# Substitutions at an antibody interface with HPr

The starting design is an antibody Fv modelled against a mostly helical face of HPr, a bacterial phosphocarrier protein.

Target sequence: MYEKTTKIINPTGLHARPASDFVKAAGKYKSEITVSNLESGVSCSAKSIIMILTLGLANGNRVKISAEGEDERKAVEGLVALIDSGIGE

Starting design: VH: EVQLVQSGAEVKKPGASVKVSCKASGYLSTDEEIHWVRQAPGQGLEWIGGILLFGGLPFYRRKFQGRVTMTADTSTSTVYMELSSLRSEDTAVYYCAREDIKGGFQLDYWGQGTLVTVSS VL: DVQVTQSPSSLSASVGDRVTITCRSSQSLSGLPFLDPVSWYLHKPGKAPQLLIYEASNRASGVPDRFSGSGSGTDFTLTISSLQPEDFATYYCQQHYLSIETFGQGTKVEIK

Predicted structure:
Amino acid sequence: MYEKTTKIINPTGLHARPASDFVKAAGKYKSEITVSNLESGVSCSAKSIIMILTLGLANGNRVKISAEGEDERKAVEGLVALIDSGIGE
Amino acid sequence: EVQLVQSGAEVKKPGASVKVSCKASGYLSTDEEIHWVRQAPGQGLEWIGGILLFGGLPFYRRKFQGRVTMTADTSTSTVYMELSSLRSEDTAVYYCAREDIKGGFQLDYWGQGTLVTVSS
Amino acid sequence: DVQVTQSPSSLSASVGDRVTITCRSSQSLSGLPFLDPVSWYLHKPGKAPQLLIYEASNRASGVPDRFSGSGSGTDFTLTISSLQPEDFATYYCQQHYLSIETFGQGTKVEIK
């Protein structure tokens, strides 16, 4: 298992547009990937748009990306980089 | 397998609005998106935006922000795109296309297209 | 905004020719390792666009194996190994990046 923490920088949080893009990217990795909202303590699969939107990741929230599988390091590094980019915002 | 069937051609005057429908055969899953792409005469393809079916959550290219509205009616498996304040440069064939979020970054099923003509 | 440029804008070729079309984005994808968010489409007048390649190199269902895609980062290529009569069309790349979808300007493949 491999994991890293980062912070949501999107002004309105990880809302529909960036959330959809994040879930699409997560789906390209073979690992099981968990997203944890460190402010609420709630976690979900990175590969479910419904669960990600329900997680309620707001601007400034700390988020942990955890992965287990053959590409776990690539998955975490790629998704953290995507979050840090602001996903087009 | 999904078939997307769009509403018929429209002729509009500048300043009017047009609402194009896109009806899917069968069931549309809430983890799918419907995107809208247009092609003006002699031009390439231009992405307008899309809508995530879960929650009916649209997203628009900045160029169209404020003039376009996308909505979904999941009970009828139909998505709508309304473009307001029409100008002659909005004359184009408008396509809807499906993206399955689990399938990654691809528009795999396309509607037949709807010609919208804006003329004074 | 990301700009996507295809090369060439048009080409003339004969049946049986090998055709190569390139797609370049104005921004590097280096901050997003392990992602190749590029698709290729075939478009004929009066028809809907047809997906050929997704995720840079994966052939869509029903697409002949003469079509192949490659590339990474900012540079992507569509190759048609042996051009057939039905392949005379306009080809578009599409970049799916940072919540924005951008089409290249198109490459028209014409009969010589």

Residues are numbered sequentially along each chain. Heavy-chain Leu52, Phe54 and Ile101 cover a hydrophobic patch formed by target Val23, Ile49, Ile50 and Leu53. Heavy-chain Glu33 and Glu99 pair with target Lys24, while heavy-chain Phe59 lies against target Arg17 and heavy-chain Phe105 against target Asp21, Lys24 and Lys28. In the light chain, CDR-L1 spans the surface from target Ala25 to Leu82, and CDR-L3 hydrogen-bonds to target Arg17, Asp21 and Ile87.

All structures and binding changes here come from computational prediction, not measurement. Each step is compared with the reference, the best design up to that point.

## Step 1: Heavy-chain Leu57→Asp/Glu99→Asp

Heavy-chain Leu57→Asp/Glu99→Asp is predicted to be neutral. In CDR-H2, Asp57 rests against target Ala16 as leucine did. In CDR-H3, the shorter Asp99 keeps the salt bridge to target Lys24 but loses the packing against it. Preserved charge pairing and added packing elsewhere may explain the tolerance. The starting design remains the reference.

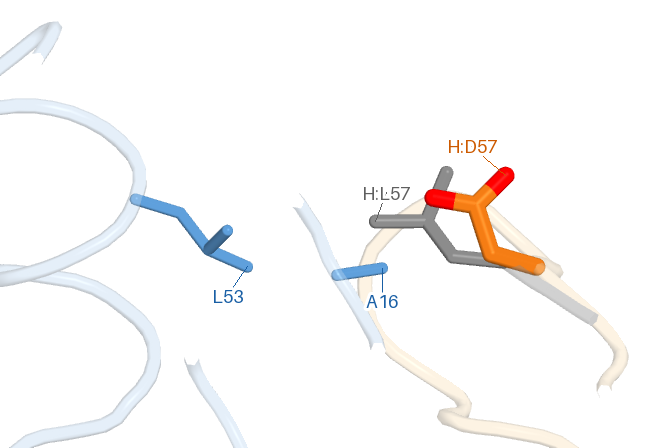
Heavy-chain Leu57→Asp is shown near target Ala16 and Leu53, with the old side chain gray, the new one orange and target residues blue. Only one of the repeated predictions is pictured each time, with dashes for its possible hydrogen bonds; some don't hold up in repeat predictions, and the text doesn't count them.

## Step 2: Light-chain Leu35→Asp/Glu55→Asp

With light-chain Leu35→Asp/Glu55→Asp, the modelled interaction stays about the same. Leu35 in CDR-L1 lies on target Ala25 and Lys28, whereas Asp35 only grazes target Lys28 and Lys74. In CDR-L2, Asp55 turns a packing contact with Lys28 into a salt bridge, perhaps offsetting that loss. Neither substitution is kept.

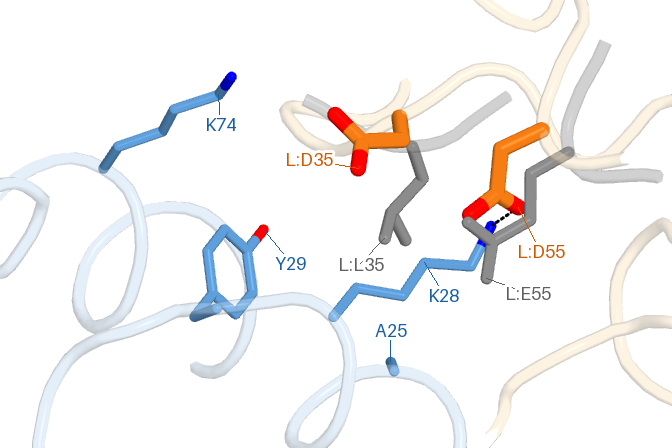
Light-chain Leu35→Asp/Glu55→Asp appears with target Ala25, Lys28, Tyr29 and Lys74.

## Step 3: Light-chain Leu32→Ile/Phe34→Gly

Light-chain Leu32→Ile/Phe34→Gly is predicted to be beneficial. Ile32 stays on target Leu82 and shifts from target Ala81 to Gly78. Gly34 gives up the ring's contacts with target Tyr29 and Lys74, while the backbone of light-chain Ser99 gains a hydrogen bond to target Arg17. Glycine's flexibility may let CDR-L1 settle better, though the two effects cannot be separated. This design becomes the reference.

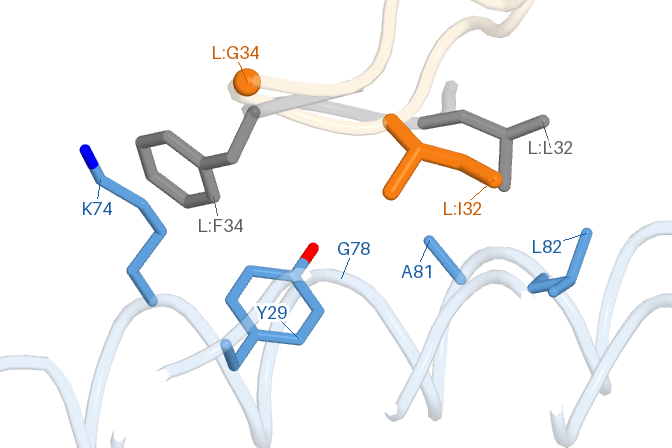
Light-chain Leu32→Ile/Phe34→Gly is drawn with target Tyr29, Lys74, Gly78, Ala81 and Leu82.

## Step 4: Heavy-chain Phe105→Tyr / light-chain Pro33→Ile

Combining heavy-chain Phe105→Tyr with light-chain Pro33→Ile weakens the modelled interaction. In the current reference, Phe105 of CDR-H3 covers target Lys24 and Ala25. Tyrosine adds a hydrogen bond to target Asp21 but leaves Ala25. Ile33 loses proline's packing on target Gly78 and its backbone hydrogen bond to target Tyr29, and neighboring CDR-L1 contacts loosen. The new polar contact apparently does not repay these losses, and the pair is dropped.

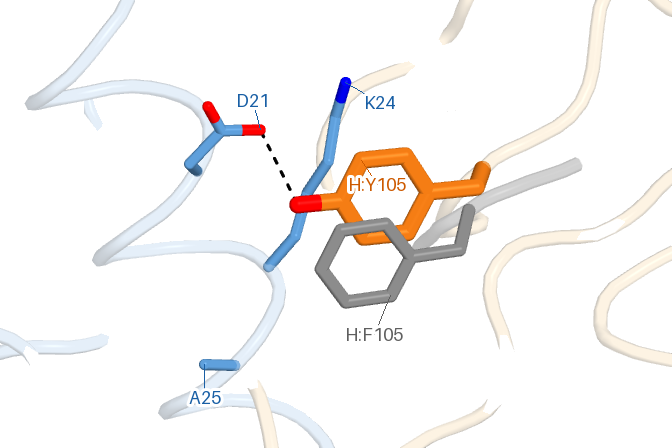
Heavy-chain Phe105→Tyr is shown beside target Asp21, Lys24 and Ala25.

## Step 5: Heavy-chain Phe59→Tyr/Ile101→Val

Heavy-chain Phe59→Tyr/Ile101→Val is predicted to be strongly deleterious. Tyr59 in CDR-H2 still lies along target Arg17. Val101 in CDR-H3, one carbon smaller, retains target Val23 and Lys24 but no longer reaches target Ile49. Light-chain Ser99 also loses its hydrogen bond to target Ile87. Poorer filling of the hydrophobic patch is a plausible cause, although the added hydroxyl may contribute. The reference stands.

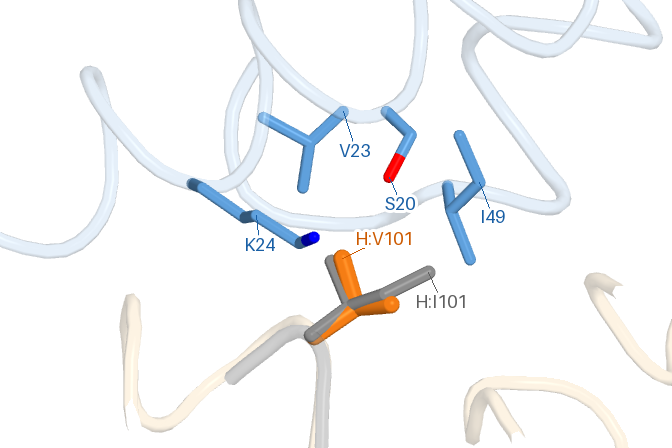
Heavy-chain Ile101→Val appears with target Ser20, Val23, Lys24 and Ile49.

## Step 6: Heavy-chain Phe105→Tyr / light-chain Leu35→Gln

When heavy-chain Phe105→Tyr accompanies light-chain Leu35→Gln, the modelled interaction gets weaker. Gln35 preserves leucine's packing on target Ala25 and Lys28 and hydrogen-bonds to the Ala25 backbone. Tyr105 again keeps target Lys24 and loses Ala25. That recurrence suggests the hydroxyl suits this site poorly, but tyrosine is never tested alone. Both substitutions are discarded.

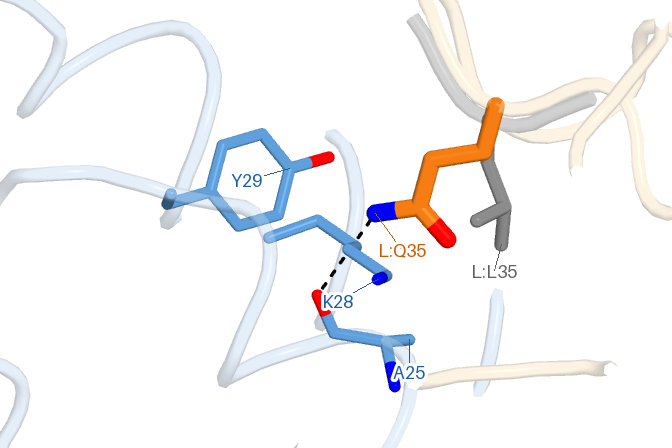
Light-chain Leu35→Gln is drawn near target Ala25, Lys28 and Tyr29.

## Step 7: Heavy-chain Phe59→Asp / light-chain Leu35→Trp

Heavy-chain Phe59→Asp with light-chain Leu35→Trp makes the modelled interaction much weaker. Despite its complementary charge, Asp59 scarcely reaches target Arg17, where the ring offered a broad surface. Trp35 keeps target Ala25 and Lys28, but light-chain hydrogen bonds to target Arg17, Asp21 and Tyr29 are lost. The missing ring, tryptophan's bulk or both may unsettle the fit. The reference is unchanged.

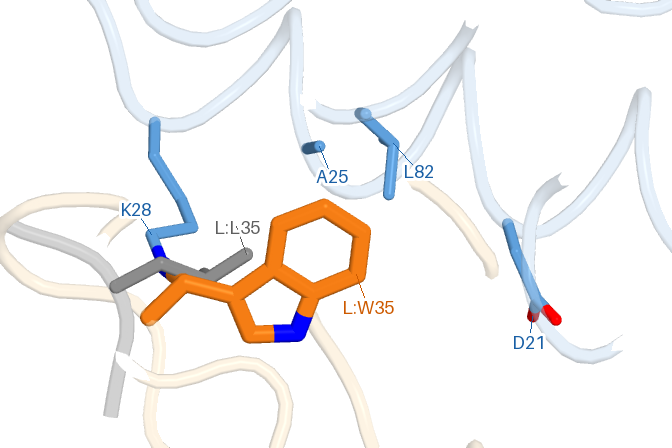
Light-chain Leu35→Trp is shown with target Asp21, Ala25, Lys28 and Leu82.

## Step 8: Heavy-chain Phe105→Asp / light-chain Asp36→Tyr

For heavy-chain Phe105→Asp with light-chain Asp36→Tyr, the predicted effect is strongly deleterious. Asp105 trades packing on target Lys24 and Ala25 for a salt bridge to target Lys28, and heavy-chain Glu33 loses its bridge to target Arg17. Light-chain position 36 makes no consistent contact in either form. An ion pair is probably a poor replacement for the ring's nonpolar surface. Neither change is carried forward.

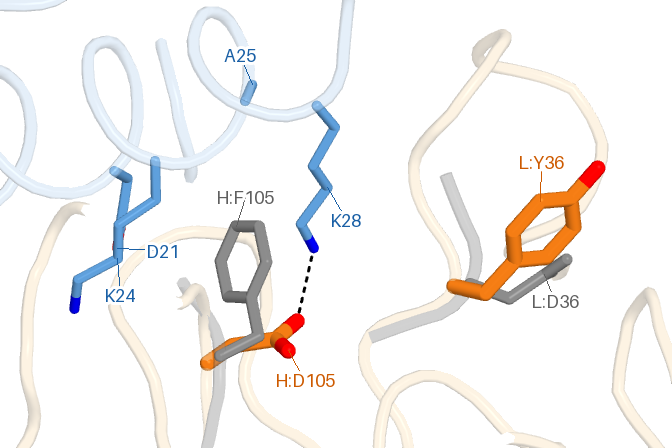
Heavy-chain Phe105→Asp and light-chain Asp36→Tyr appear with target Asp21, Lys24, Ala25 and Lys28.

## Step 9: Heavy-chain Leu52→Ala/Gly104→Ala

Heavy-chain Leu52→Ala/Gly104→Ala greatly weakens the modelled interaction. Shortening Leu52 in CDR-H2 removes its contact with target Ile49. Position 104 in CDR-H3 stays marginal, brushing target Lys28 instead of Lys24, though an added methyl could restrict the loop. Heavy-chain Ile101 also leaves target Val23, and light-chain hydrogen bonds to target Asp21 break. As in step 5, reduced coverage of the hydrophobic patch may matter. The reference is retained.

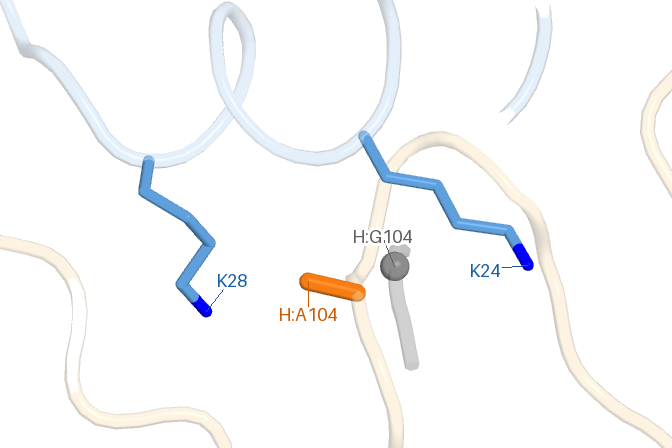
Heavy-chain Gly104→Ala is drawn beside target Lys24 and Lys28.

## Step 10: Heavy-chain Phe59→Glu / light-chain Ser99→His

Pairing heavy-chain Phe59→Glu with light-chain Ser99→His is predicted to be highly deleterious. Glu59 stays against target Arg17 and adds a salt bridge, but light-chain Glu101 loses its own bridge to that arginine. In CDR-L3, His99 keeps serine's hydrogen bonds to target Asp21 while forfeiting those to target Arg17 and Ile87. A small hydroxyl side chain may fit this network better than an imidazole ring. The pair is set aside.

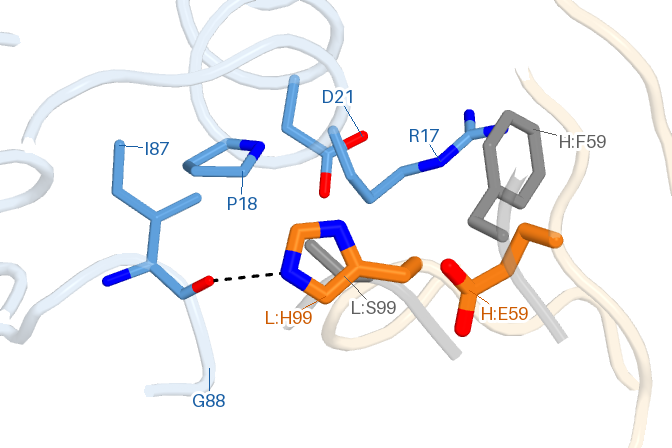
Light-chain Ser99→His and heavy-chain Phe59→Glu are shown with target Arg17, Pro18, Asp21, Ile87 and Gly88.

## Step 11: Light-chain Pro33→Ile/Leu35→Phe

With light-chain Pro33→Ile/Leu35→Phe, the modelled interaction gets stronger. Ile33 keeps the backbone hydrogen bond to target Tyr29 and moves from target Gly78 to Leu82. Phe35 retains target Ala25 and Lys28 and extends to Tyr29, plausibly giving fuller hydrophobic coverage. Ile33 made only glancing contacts in step 4, so its fit seems to depend on its neighbors. Both substitutions enter the reference.

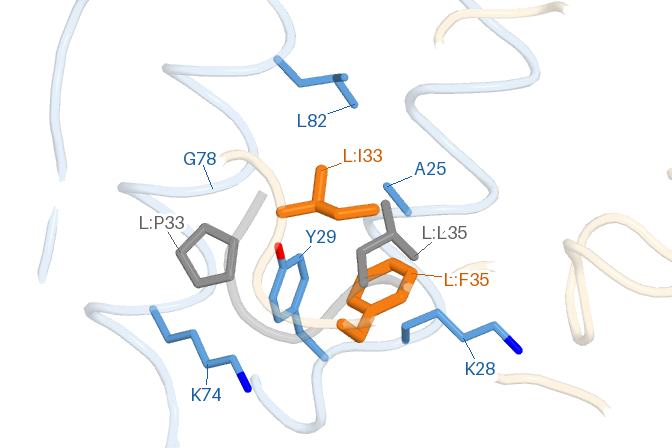
Light-chain Pro33→Ile/Leu35→Phe appears with target Ala25, Lys28, Tyr29, Lys74, Gly78 and Leu82.

## Step 12: Heavy-chain Gly104→Ala / light-chain Phe35→Ser

Heavy-chain Gly104→Ala plus light-chain Phe35→Ser is predicted to be strongly deleterious. Gly104 now makes a backbone hydrogen bond to target Lys28, which the alanine variant lacks. Small, polar Ser35 only skims Lys28 and abandons target Ala25 and Tyr29. Lost packing is a likely contributor, but Asp35 was tolerated in step 2 and both Ala104 variants fare badly, so the glycine may matter too. The reference holds.

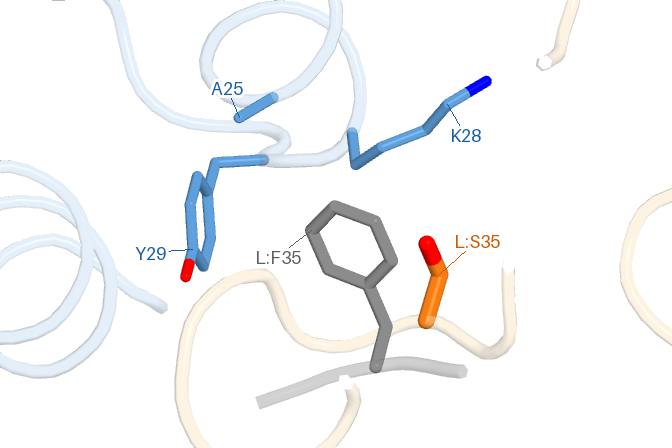
Light-chain Phe35→Ser is drawn with target Ala25, Lys28 and Tyr29.

## Step 13: Heavy-chain Leu57→Met/Gly103→Glu

Heavy-chain Leu57→Met/Gly103→Glu is predicted to be beneficial. Met57 sits on target Ala16 as leucine did, and Glu103 in CDR-H3, like glycine, hardly meets target Lys28. Heavy-chain Leu52 gains Ala16, while light-chain Ile32 loses target Leu82. These contacts do not explain the gain, though longer-range attraction between glutamate and the target's lysines is possible. This variant is the new reference.

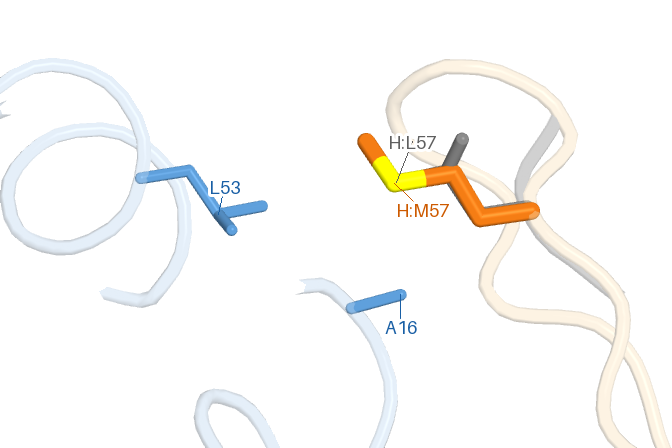
Heavy-chain Leu57→Met is shown near target Ala16 and Leu53.

## Step 14: Heavy-chain Ile101→Arg / light-chain Leu98→Ile

After heavy-chain Ile101→Arg and light-chain Leu98→Ile, the modelled interaction is much weaker. Arg101 surrenders the packing on target Val23, Lys24 and Ile49, merely grazing target Ser20 and Lys24. Ile98 in CDR-L3 keeps target Ile87 and adds Gly88. Arginine is the likelier cause, since it brings positive charge to a hydrophobic site beside a lysine. Neither substitution is adopted.

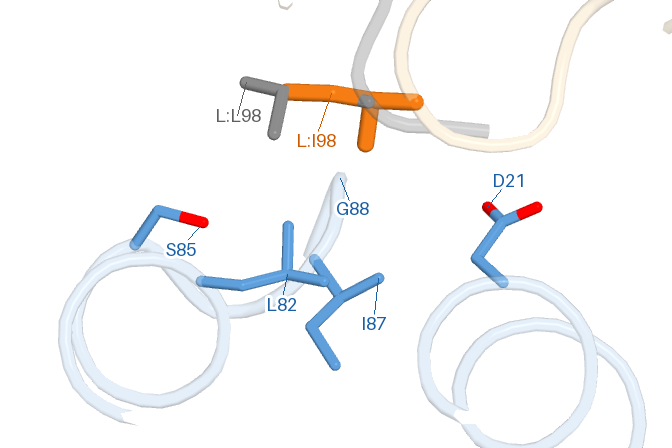
Light-chain Leu98→Ile appears with target Asp21, Leu82, Ser85, Ile87 and Gly88.

## Step 15: Heavy-chain Phe105→Glu / light-chain Glu101→Asp

Heavy-chain Phe105→Glu with light-chain Glu101→Asp is predicted to be highly deleterious. The ring covered target Lys24, Ala25 and Lys28, whereas Glu105 finds no stable partner. Asp101 in CDR-L3 preserves the salt bridge to target Arg17. Together with step 8, this suggests that position 105 serves mainly to cover alanine and the lysines' hydrocarbon stems. The reference stays in place.

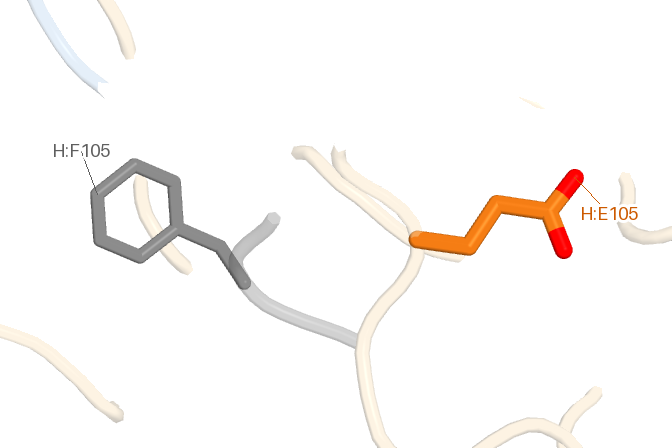
Heavy-chain Phe105→Glu is shown with the old binder laid onto the new pose and no target residue close enough to draw.

## The resulting design

The best design is the one from step 13, whose modelled interaction is much stronger than the starting design's and whose interface is confidently predicted. It carries heavy-chain Leu57→Met/Gly103→Glu and light-chain Leu32→Ile/Pro33→Ile/Phe34→Gly/Leu35→Phe.

Final design: VH: EVQLVQSGAEVKKPGASVKVSCKASGYLSTDEEIHWVRQAPGQGLEWIGGILLFGGMPFYRRKFQGRVTMTADTSTSTVYMELSSLRSEDTAVYYCAREDIKEGFQLDYWGQGTLVTVSS VL: DVQVTQSPSSLSASVGDRVTITCRSSQSLSGIIGFDPVSWYLHKPGKAPQLLIYEASNRASGVPDRFSGSGSGTDFTLTISSLQPEDFATYYCQQHYLSIETFGQGTKVEIK

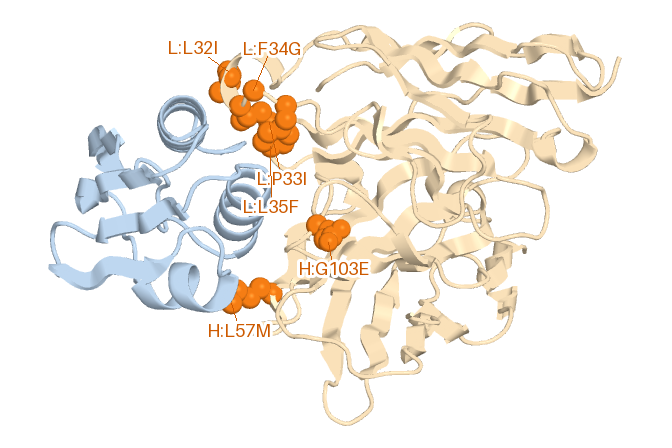
The whole final complex shows the target in pale blue and the binder in pale orange, with side chains that differ from the start as orange spheres.

## What HPr wants from a binder

Because the substitutions come in pairs, preferences at single positions are inferences. The predictions favor a hydrophobic core of heavy-chain Leu52, Phe54 and Ile101 over target Val23, Ile49, Ile50 and Leu53. They also favor phenylalanine at heavy-chain 59 against target Arg17, and at heavy-chain 105 and light-chain 35 along the stretch from target Lys24 to Tyr29. In CDR-L1, Ile32 and Ile33, followed by Gly34, suit the surface around target Ala81 and Leu82.

The favored polar contacts are heavy-chain Glu33 and Glu99 with target Lys24, light-chain Glu55 with target Lys28, and light-chain His96, Ser99 and Glu101 around target Arg17 and Asp21. Heavy-chain position 57 accepts varied chemistry, with methionine favored alongside heavy-chain Glu103.

The predictions argue against trading the phenylalanines for acids or tyrosine in the heavy chain, shrinking or charging the hydrophobic core, and enlarging heavy-chain Gly104 or light-chain Ser99. On this surface, a new salt bridge or hydrogen bond seldom appears to repay lost packing.